The target is a PilZ domain-containing protein: MRMSQHDQTPEQRRAYYRLMTLEVAPLSCFVPVQGDEVEIDLVDLSAGGLGILGYMPGLLLRPGVKYRGIRIELPKLGTLVADIEIRVVNDITLRNGIRTTRSGAQFLNLGTPAQNLIQRYILQAERDRLAKLKP

The starting design is a 74-residue helical minibinder: QKSLDELFEELEKKADPEIMQLLREIYEEVKDSPIMRKALQRFLQELLKKDPRYYYEHIVSFSAQIEEMIEEEQ

A model of the two together, with the target as the first chain:
Amino acid sequence: MRMSQHDQTPEQRRAYYRLMTLEVAPLSCFVPVQGDEVEIDLVDLSAGGLGILGYMPGLLLRPGVKYRGIRIELPKLGTLVADIEIRVVNDITLRNGIRTTRSGAQFLNLGTPAQNLIQRYILQAERDRLAKLKP
Amino acid sequence: QKSLDELFEELEKKADPEIMQLLREIYEEVKDSPIMRKALQRFLQELLKKDPRYYYEHIVSFSAQIEEMIEEEQ
């Protein structure tokens, strides 16, 4: 059963809102690959998963692929280690003709403390963004 | 805090000409928006800290983020 998002209030959408503002510090995310780490760029984060924009050599971005032990550095709050499964991969073409991808991944077996840490970060990041907009 | 000119000068020492051309194209796209110019400045400051072998992929990701921001404001 697919969960519907069209009935969400603006406040509910903010709980799942993409961390995709150019005025917020970027998130560092590292995927272990064959004894090394590959840094990827996150475009959104929620308690349920994350969005990846672009791709890196050495990463297979295909639905069903799992990555264990990825490391997300949450500024001011610490480091989160989690497992993910790639759920969707969409091709996109930029205005200049460059092709890239937007991928969605789901957290696997994320415990309540980790879920709470992500929610705290999202709320703090939204508060910091709103504070920069006030006169 | 380094100016965009200073950041471009530093990156030119690390990046190949194709990368620098991509960065100049992004600059031309954002130069008339103070908010987006500042976003580029922050991105370049972080890019300098990263492995130059992967500059292309990070730049493409940044370009895609810029396009998504522009589309959301329309």
């Amino acid at each position: 059963m697919r969960m519907s998002q069209h009935d969400q209030t603006p406040e509910q959408r903010r709980a799942y809102y993409r961390l995709m503002t150019l005025e917020v510090a970027p998130l560092s995310c590292f995927v272990p690959v064959q004894g090394d780490e590959v840094e990827i760029d996150l475009v959104d984060l929620s308690a349920g998963g994350l969005g990846i924009l672009g791709y890196m050599p050495g990463l297979l971005l295909r639905p069903g692929v799992k990555y264990r032990g990825i490391r997300i550095e949450l500024p001011k709050l610490g480091t989160l280690v989690a497992d993910i499964e790639i759920r969707v991969v969409n091709d996109i073409t930029l205005r200049n003709g460059i092709r890239t991808t937007r991928s969605g991944a789901q957290f696997l077996n994320l415990g309540t403390p980790a879920q709470n840490l992500i929610q705290r970060y999202i709320l703090q990041a939204e508060r910091d963004r709103l504070a920069k907009l006030k006169p | 805090q380094k100016s965009l000119d200073e950041l471009f000068e530093e990156l030119e020492k690390k990046a190949d000409p194709e990368i620098m051309q991509l960065l100049r194209e992004i600059y031309e796209e954002v130069k008339d928006s103070p908010i987006m110019r500042k976003a580029l400045q922050r991105f370049l400051q972080e890019l300098l800290k990263k492995d130059p072998r992967y500059y292309y992929e990070h730049i493409v990701s940044f370009s895609a983020q810029i396009e998504e921001m522009i589309e959301e404001e329309q």

The site on the target combines nonpolar side chains, including Leu22, Leu53, Met56, Pro57 and Leu94, with acidic Glu23, Glu39 and Asp41 and basic Arg95 and Arg102. The binder meets it mainly through helices 3 and 4 and the loop between them.

All structures here are modeled, and every verdict on binding is a prediction drawn from them, not a measurement. Each design is compared with the parent sequence, the best so far, and its mutations are carried forward only if it ranks better.

## Design 1

Q: What happens when R42N+E67D shortens side chains in helices 3 and 4?

A: The ranking is about the same. Asn42 loses the arginine's hydrogen bond to the backbone of target Leu22. Asp67 gives up contact with target Leu94 but still hydrogen-bonds to the Arg95 backbone. Binder Ile70 also comes against that arginine, perhaps offsetting the losses.

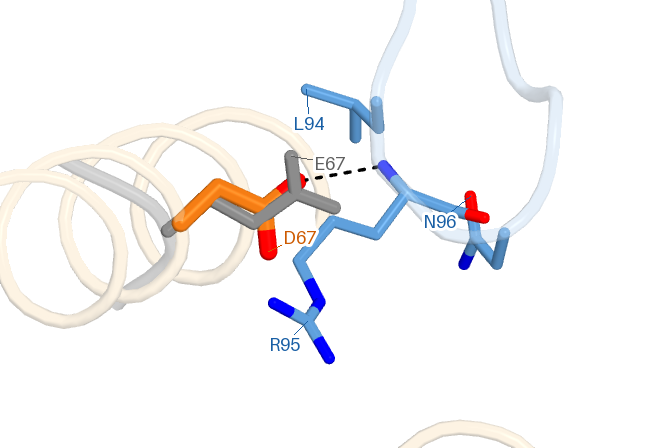
E67D is shown with target Leu94, Arg95 and Asn96, with the old side chain gray, the new one orange and the target's residues blue. Dashes in these pictures mark polar contacts in a single prediction; some don't hold up in repeat predictions, and the text doesn't count them.

## Design 2

Q: How does E57I+E68A, which removes two acids from helix 4, fare?

A: It ranks far worse. In the parent sequence, Glu57 lies against target Met56 and Pro57, and Glu68 forms salt bridges with target Arg18 and Arg102. The mutant cannot be placed reliably on the target. Losing the bridges is a plausible cause, but the two mutations cannot be separated.

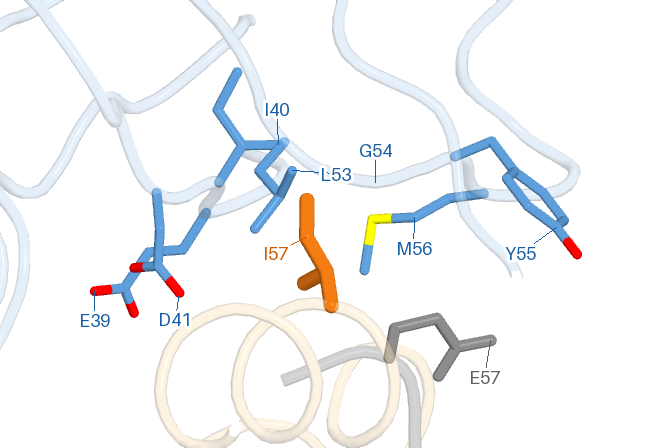
E57I is shown with nearby target residues, including Asp41, Tyr55 and Met56.

## Design 3

Q: What does E57Y, an aromatic ring in helix 4, do alone?

A: It is predicted to strengthen binding and enters the parent sequence. Tyr57 keeps the glutamate's contacts with target Met56 and Pro57 and adds Tyr55. A broad ring probably covers this largely nonpolar loop better than a charged side chain does. Binder Gln65 loses contact with target Val43.

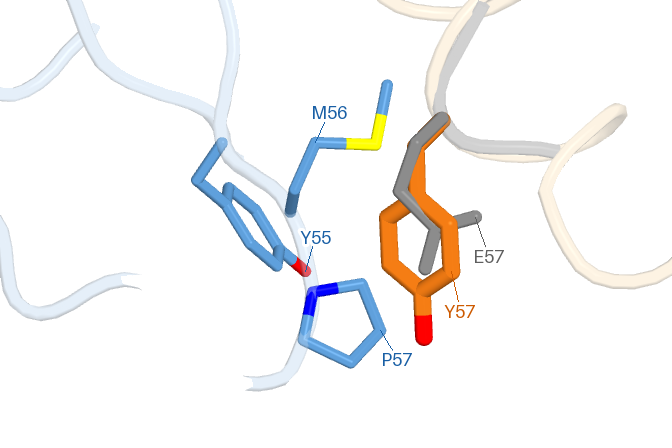
E57Y is shown with target Tyr55, Met56 and Pro57.

## Design 4

Q: Where does Y54E+E72A, in the loop and helix 4, rank?

A: About level with the parent sequence. Glu54 keeps the tyrosine's contact with target Met56, loses Pro57 and sits near the like-charged Glu39. Ala72 drops a salt bridge to target Arg18. New contacts from binder Arg42 and Gln65 may compensate.

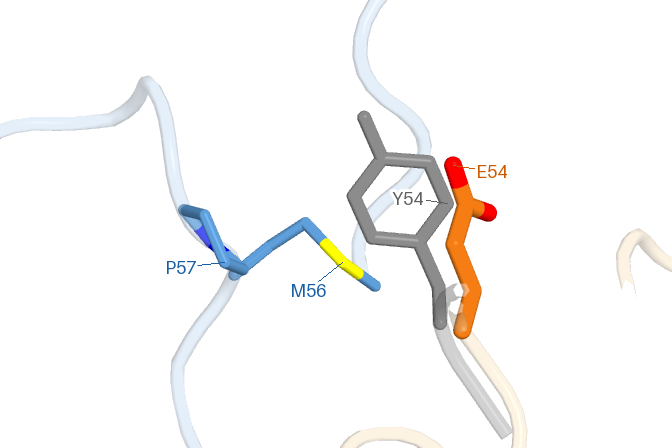
Y54E is shown with target Met56 and Pro57.

## Design 5

Q: Does M36L, a nonpolar swap in helix 3, change the prediction?

A: Not appreciably. Met36 has no consistent contact with the target, and Leu36 only grazes target Leu22, so there seems little to gain or lose.

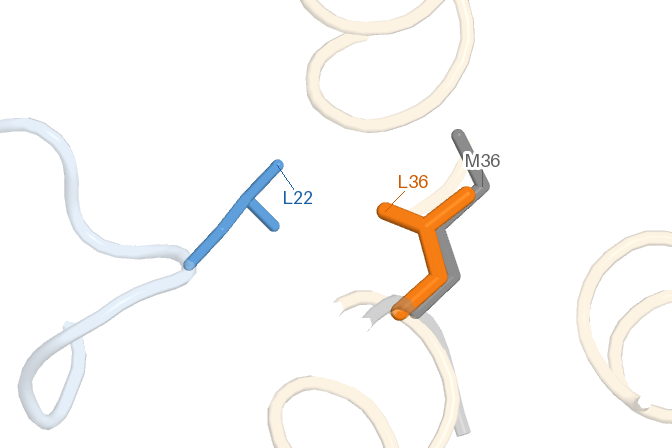
M36L is shown with target Leu22.

## Design 6

Q: What about E73Y, near the end of helix 4?

A: The ranking holds steady. Glu73 has no regular partner, and the tyrosine merely brushes target Leu19, probably burying little of its ring. Binder Gln65 gains contact with target Val43 and Leu53, without evident benefit.

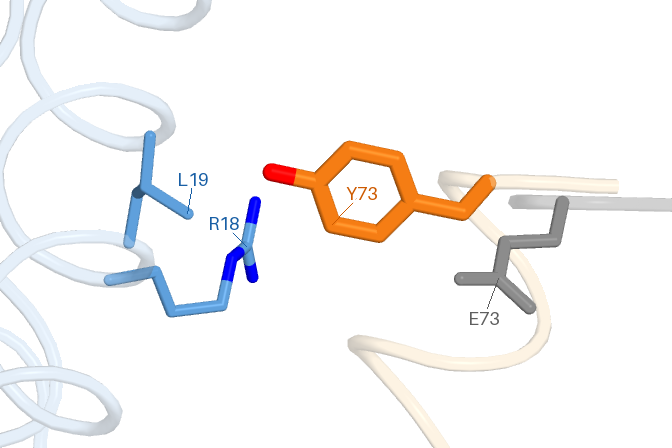
E73Y is shown with target Arg18 and Leu19.

## Design 7

Q: What follows when S63M lengthens a side chain in helix 4?

A: The design ranks better, and S63M is kept. Serine scarcely reaches target Leu94, whereas methionine rests against it, suggesting that a longer nonpolar chain suits this spot. Elsewhere, binder Glu67 gains a salt bridge to target Arg95 and binder Gln65 meets target Leu53, while binder Arg42 leaves target Glu23.

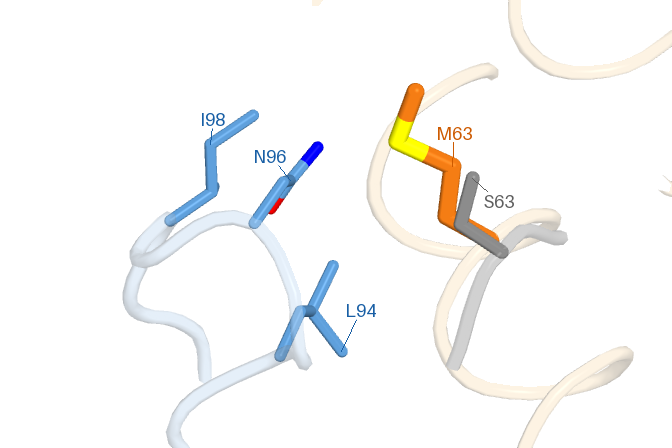
S63M is shown with target Leu94, Asn96 and Ile98.

## Design 8

Q: How does the charge reversal K50E in the binder's loop fare?

A: Predicted binding is essentially unchanged. A salt bridge to target Glu39 gives way to two neighboring acids, which would normally be unfavorable. Binder Glu25 gains a hydrogen bond to target Asn96, but the contacts do not clearly explain the tolerance.

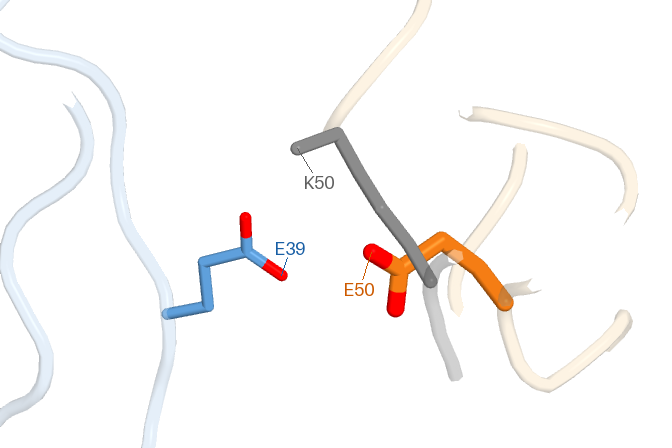
K50E is shown with target Glu39.

## Design 9

Q: What comes of I35W+R42N, both in helix 3?

A: The design ranks much like the parent sequence. Ile35 touches target Leu22, while Trp35 lies against target Glu23 instead. Asn42 loses the hydrogen bond to the Leu22 backbone and the contact with target Pro26, but also removes a positive charge near target Lys132. These effects may cancel.

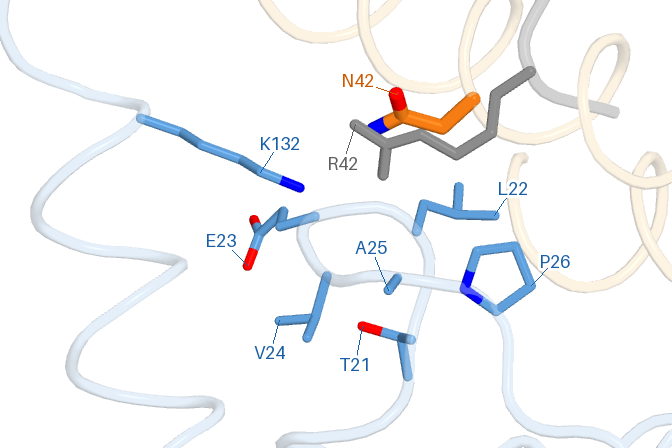
R42N is shown with target Thr21 through Pro26 and Lys132.

## Design 10

Q: What if E25M+E67M puts methionines in helices 2 and 4?

A: The pair is predicted to weaken binding. Either residue at position 25 only skims target Asn96. Met67 still touches target Leu94 but loses the glutamate's packing, backbone hydrogen bond and salt bridge with Arg95. That makes position 67 the likelier cause, though this design does not isolate it.

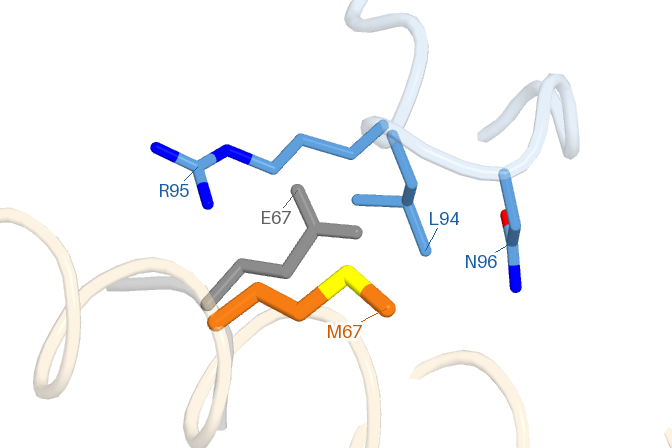
E67M is shown with target Leu94, Arg95 and Asn96.

## Design 11

Q: How does E29L+I35R, in helices 2 and 3, compare?

A: It ranks better and becomes the parent sequence. Arg35 trades the isoleucine's contact with target Leu22 for packing and a salt bridge with Glu23. Leu29 hardly reaches target Arg95, which loses its salt bridges to binder positions 29 and 67, while binder Glu25 gains a hydrogen bond to target Asn96. The new charge pair may drive the gain, but neither mutation is tested alone.

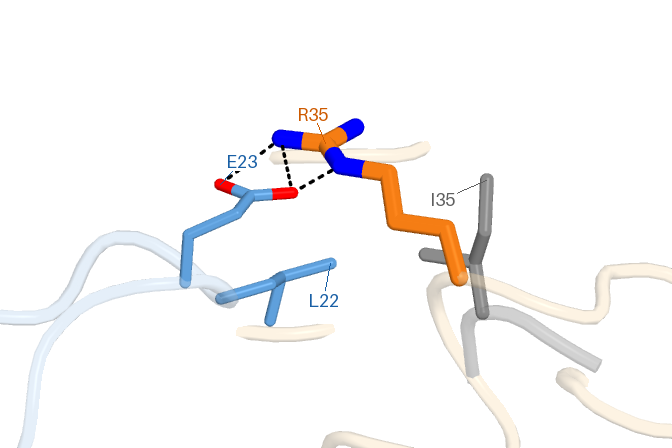
I35R is shown with target Leu22 and Glu23.

## Design 12

Q: Does R37K, exchanging basic residues in helix 3, matter?

A: The ranking stays about where it is. The charge is preserved, and neither side chain makes lasting contact with the target.

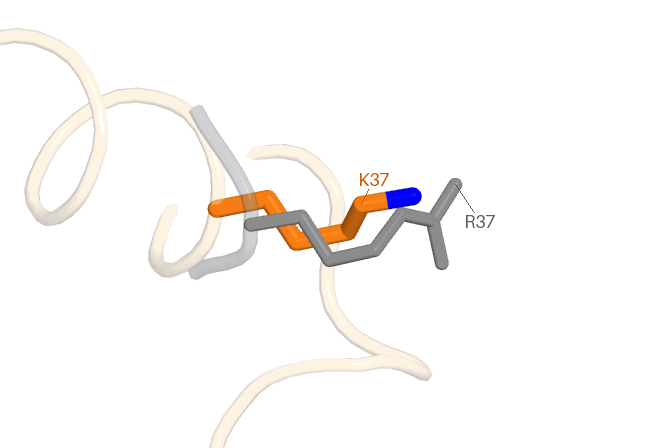
R37K is shown with no target residue near enough to draw.

## Design 13

Q: What does the charge reversal E67K do in helix 4?

A: It is predicted to weaken binding. Lys67 touches target Ile92 and Leu94 but loses the packing and backbone hydrogen bond with Arg95. Aspartate keeps that bond in a design that holds its rank, while methionine and lysine lose it in designs that fall. This position therefore seems to favor an acidic hydrogen-bond acceptor.

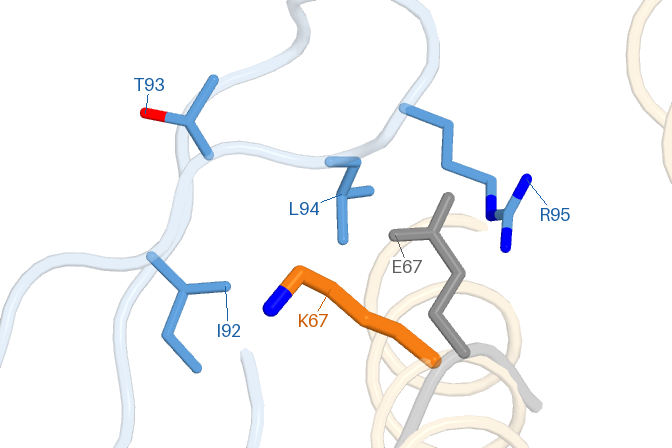
E67K is shown with target Ile92, Thr93, Leu94 and Arg95.

## Design 14

Q: And E72Q, which turns an acid in helix 4 into an amide?

A: The prediction hardly moves. Gln72 loses the salt bridge to target Arg18 and finds no steady replacement. Together with the earlier alanine here, this suggests that the bridge contributes little, as is common for charge pairs exposed to water.

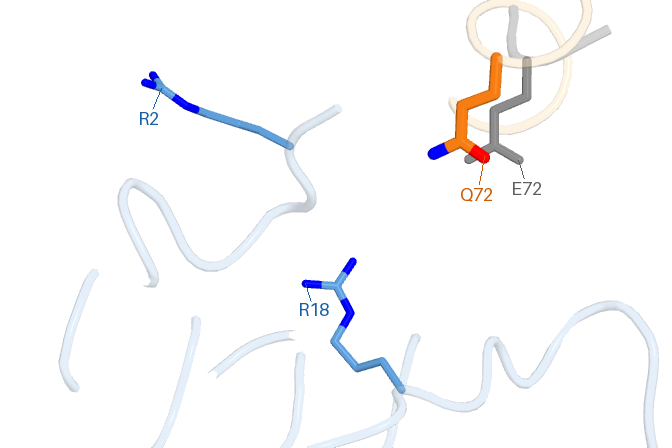
E72Q is shown with target Arg2 and Arg18.

## Design 15

Q: What results when S61G+M69A trims two side chains in helix 4?

A: The design ranks better, and both mutations are kept. Ser61 touches target Asp41 and hydrogen-bonds to the Leu53 backbone, whereas Gly61 only grazes target Leu53 and Gly54. Ala69 retains little of the methionine's contact with target Leu22.

These local losses do not explain the gain. Smaller residues may let the binder settle differently, since its Leu29 now rests on target Arg95 and its Arg42 on target Pro26. Neither mutation can be credited alone.

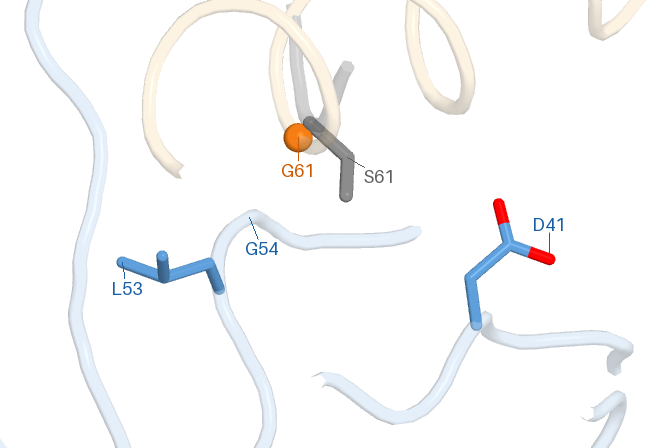
S61G is shown with target Asp41, Leu53 and Gly54.

## Design 16

Q: Where does L29E+R35E, placing acids in helices 2 and 3, rank?

A: Worse than the parent sequence. Glu29 replaces the leucine's packing on target Arg95 with the original salt bridge. Glu35 loses the arginine's hold on target Glu23, which probably repels it. Binder Glu25 also loses its hydrogen bond to target Asn96, and binder Arg42 its bond to the target Val24 backbone and its contact with Pro26. Either mutation may contribute.

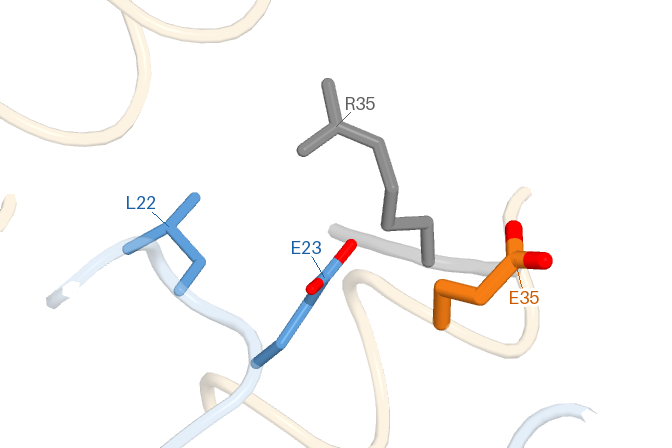
R35E is shown with target Leu22 and Glu23.

## Design 17

Q: What is the effect of E46D, a shorter acid in helix 3?

A: Predicted binding stays much the same. Asp46 lies against target Pro26 as the glutamate does, and its closeness to the like-charged target Asp41 carries no apparent cost.

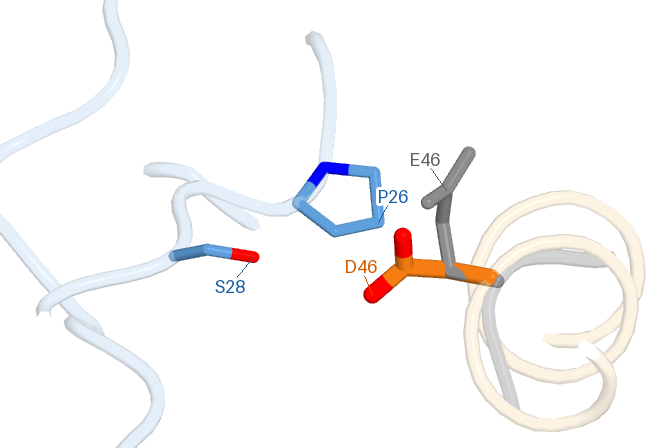
E46D is shown with target Pro26 and Ser28.

## Design 18

Q: How does E9A+Y54N, in helix 1 and the loop, fare?

A: It ranks about level with the parent sequence. Position 9 has no stable target contact either way, and Asn54 touches target Met56 as the tyrosine does. As the earlier glutamate also suggests, position 54 seems not to need a ring.

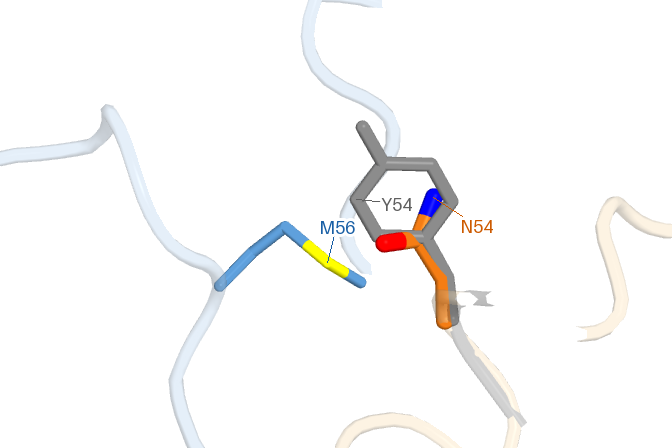
Y54N is shown with target Met56.

## What the target wants

The best overall is design 15, which carries E29L+I35R+E57Y+S61G+S63M+M69A. It ranks far better than the start, and its interface is predicted with confidence.

Its sequence is: QKSLDELFEELEKKADPEIMQLLREIYELVKDSPRMRKALQRFLQELLKKDPRYYYYHIVGFMAQIEEAIEEEQ

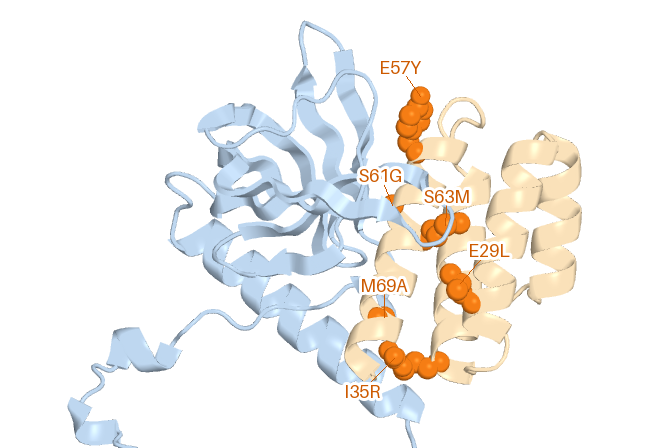
The final complex is shown with the target pale blue, the binder pale orange and the side chains that differ from the start as orange spheres.

The predictions most clearly favor three features of binder helix 4: an aromatic ring at 57 against target Tyr55, Met56 and Pro57, a long nonpolar side chain at 63 against target Leu94, and an acid at 67 that hydrogen-bonds to the backbone of target Arg95. On the evidence of paired mutations, they also favor small residues at 61 and 69, and Arg35 facing target Glu23 together with Leu29 beside target Arg95.

The modeled interface also rests on binder residues that are never varied: His58 bonds to target Asp41, Val60 meets target Ile98 and Thr100, and Ala39, Phe62, Ala64 and Gln65 between them cover target Leu22 and Leu53. Binder positions 9, 36, 37, 42, 46, 50, 54, 72 and 73 tolerate the substitutions tried, even where a salt bridge disappears.

The predictions argue against lysine at 67 and, less certainly because each comes with a second mutation, against methionine at 67 or an acid at 35. They strongly disfavor E57I+E68A, so the cautious choice is to keep binder Glu68 paired with target Arg102.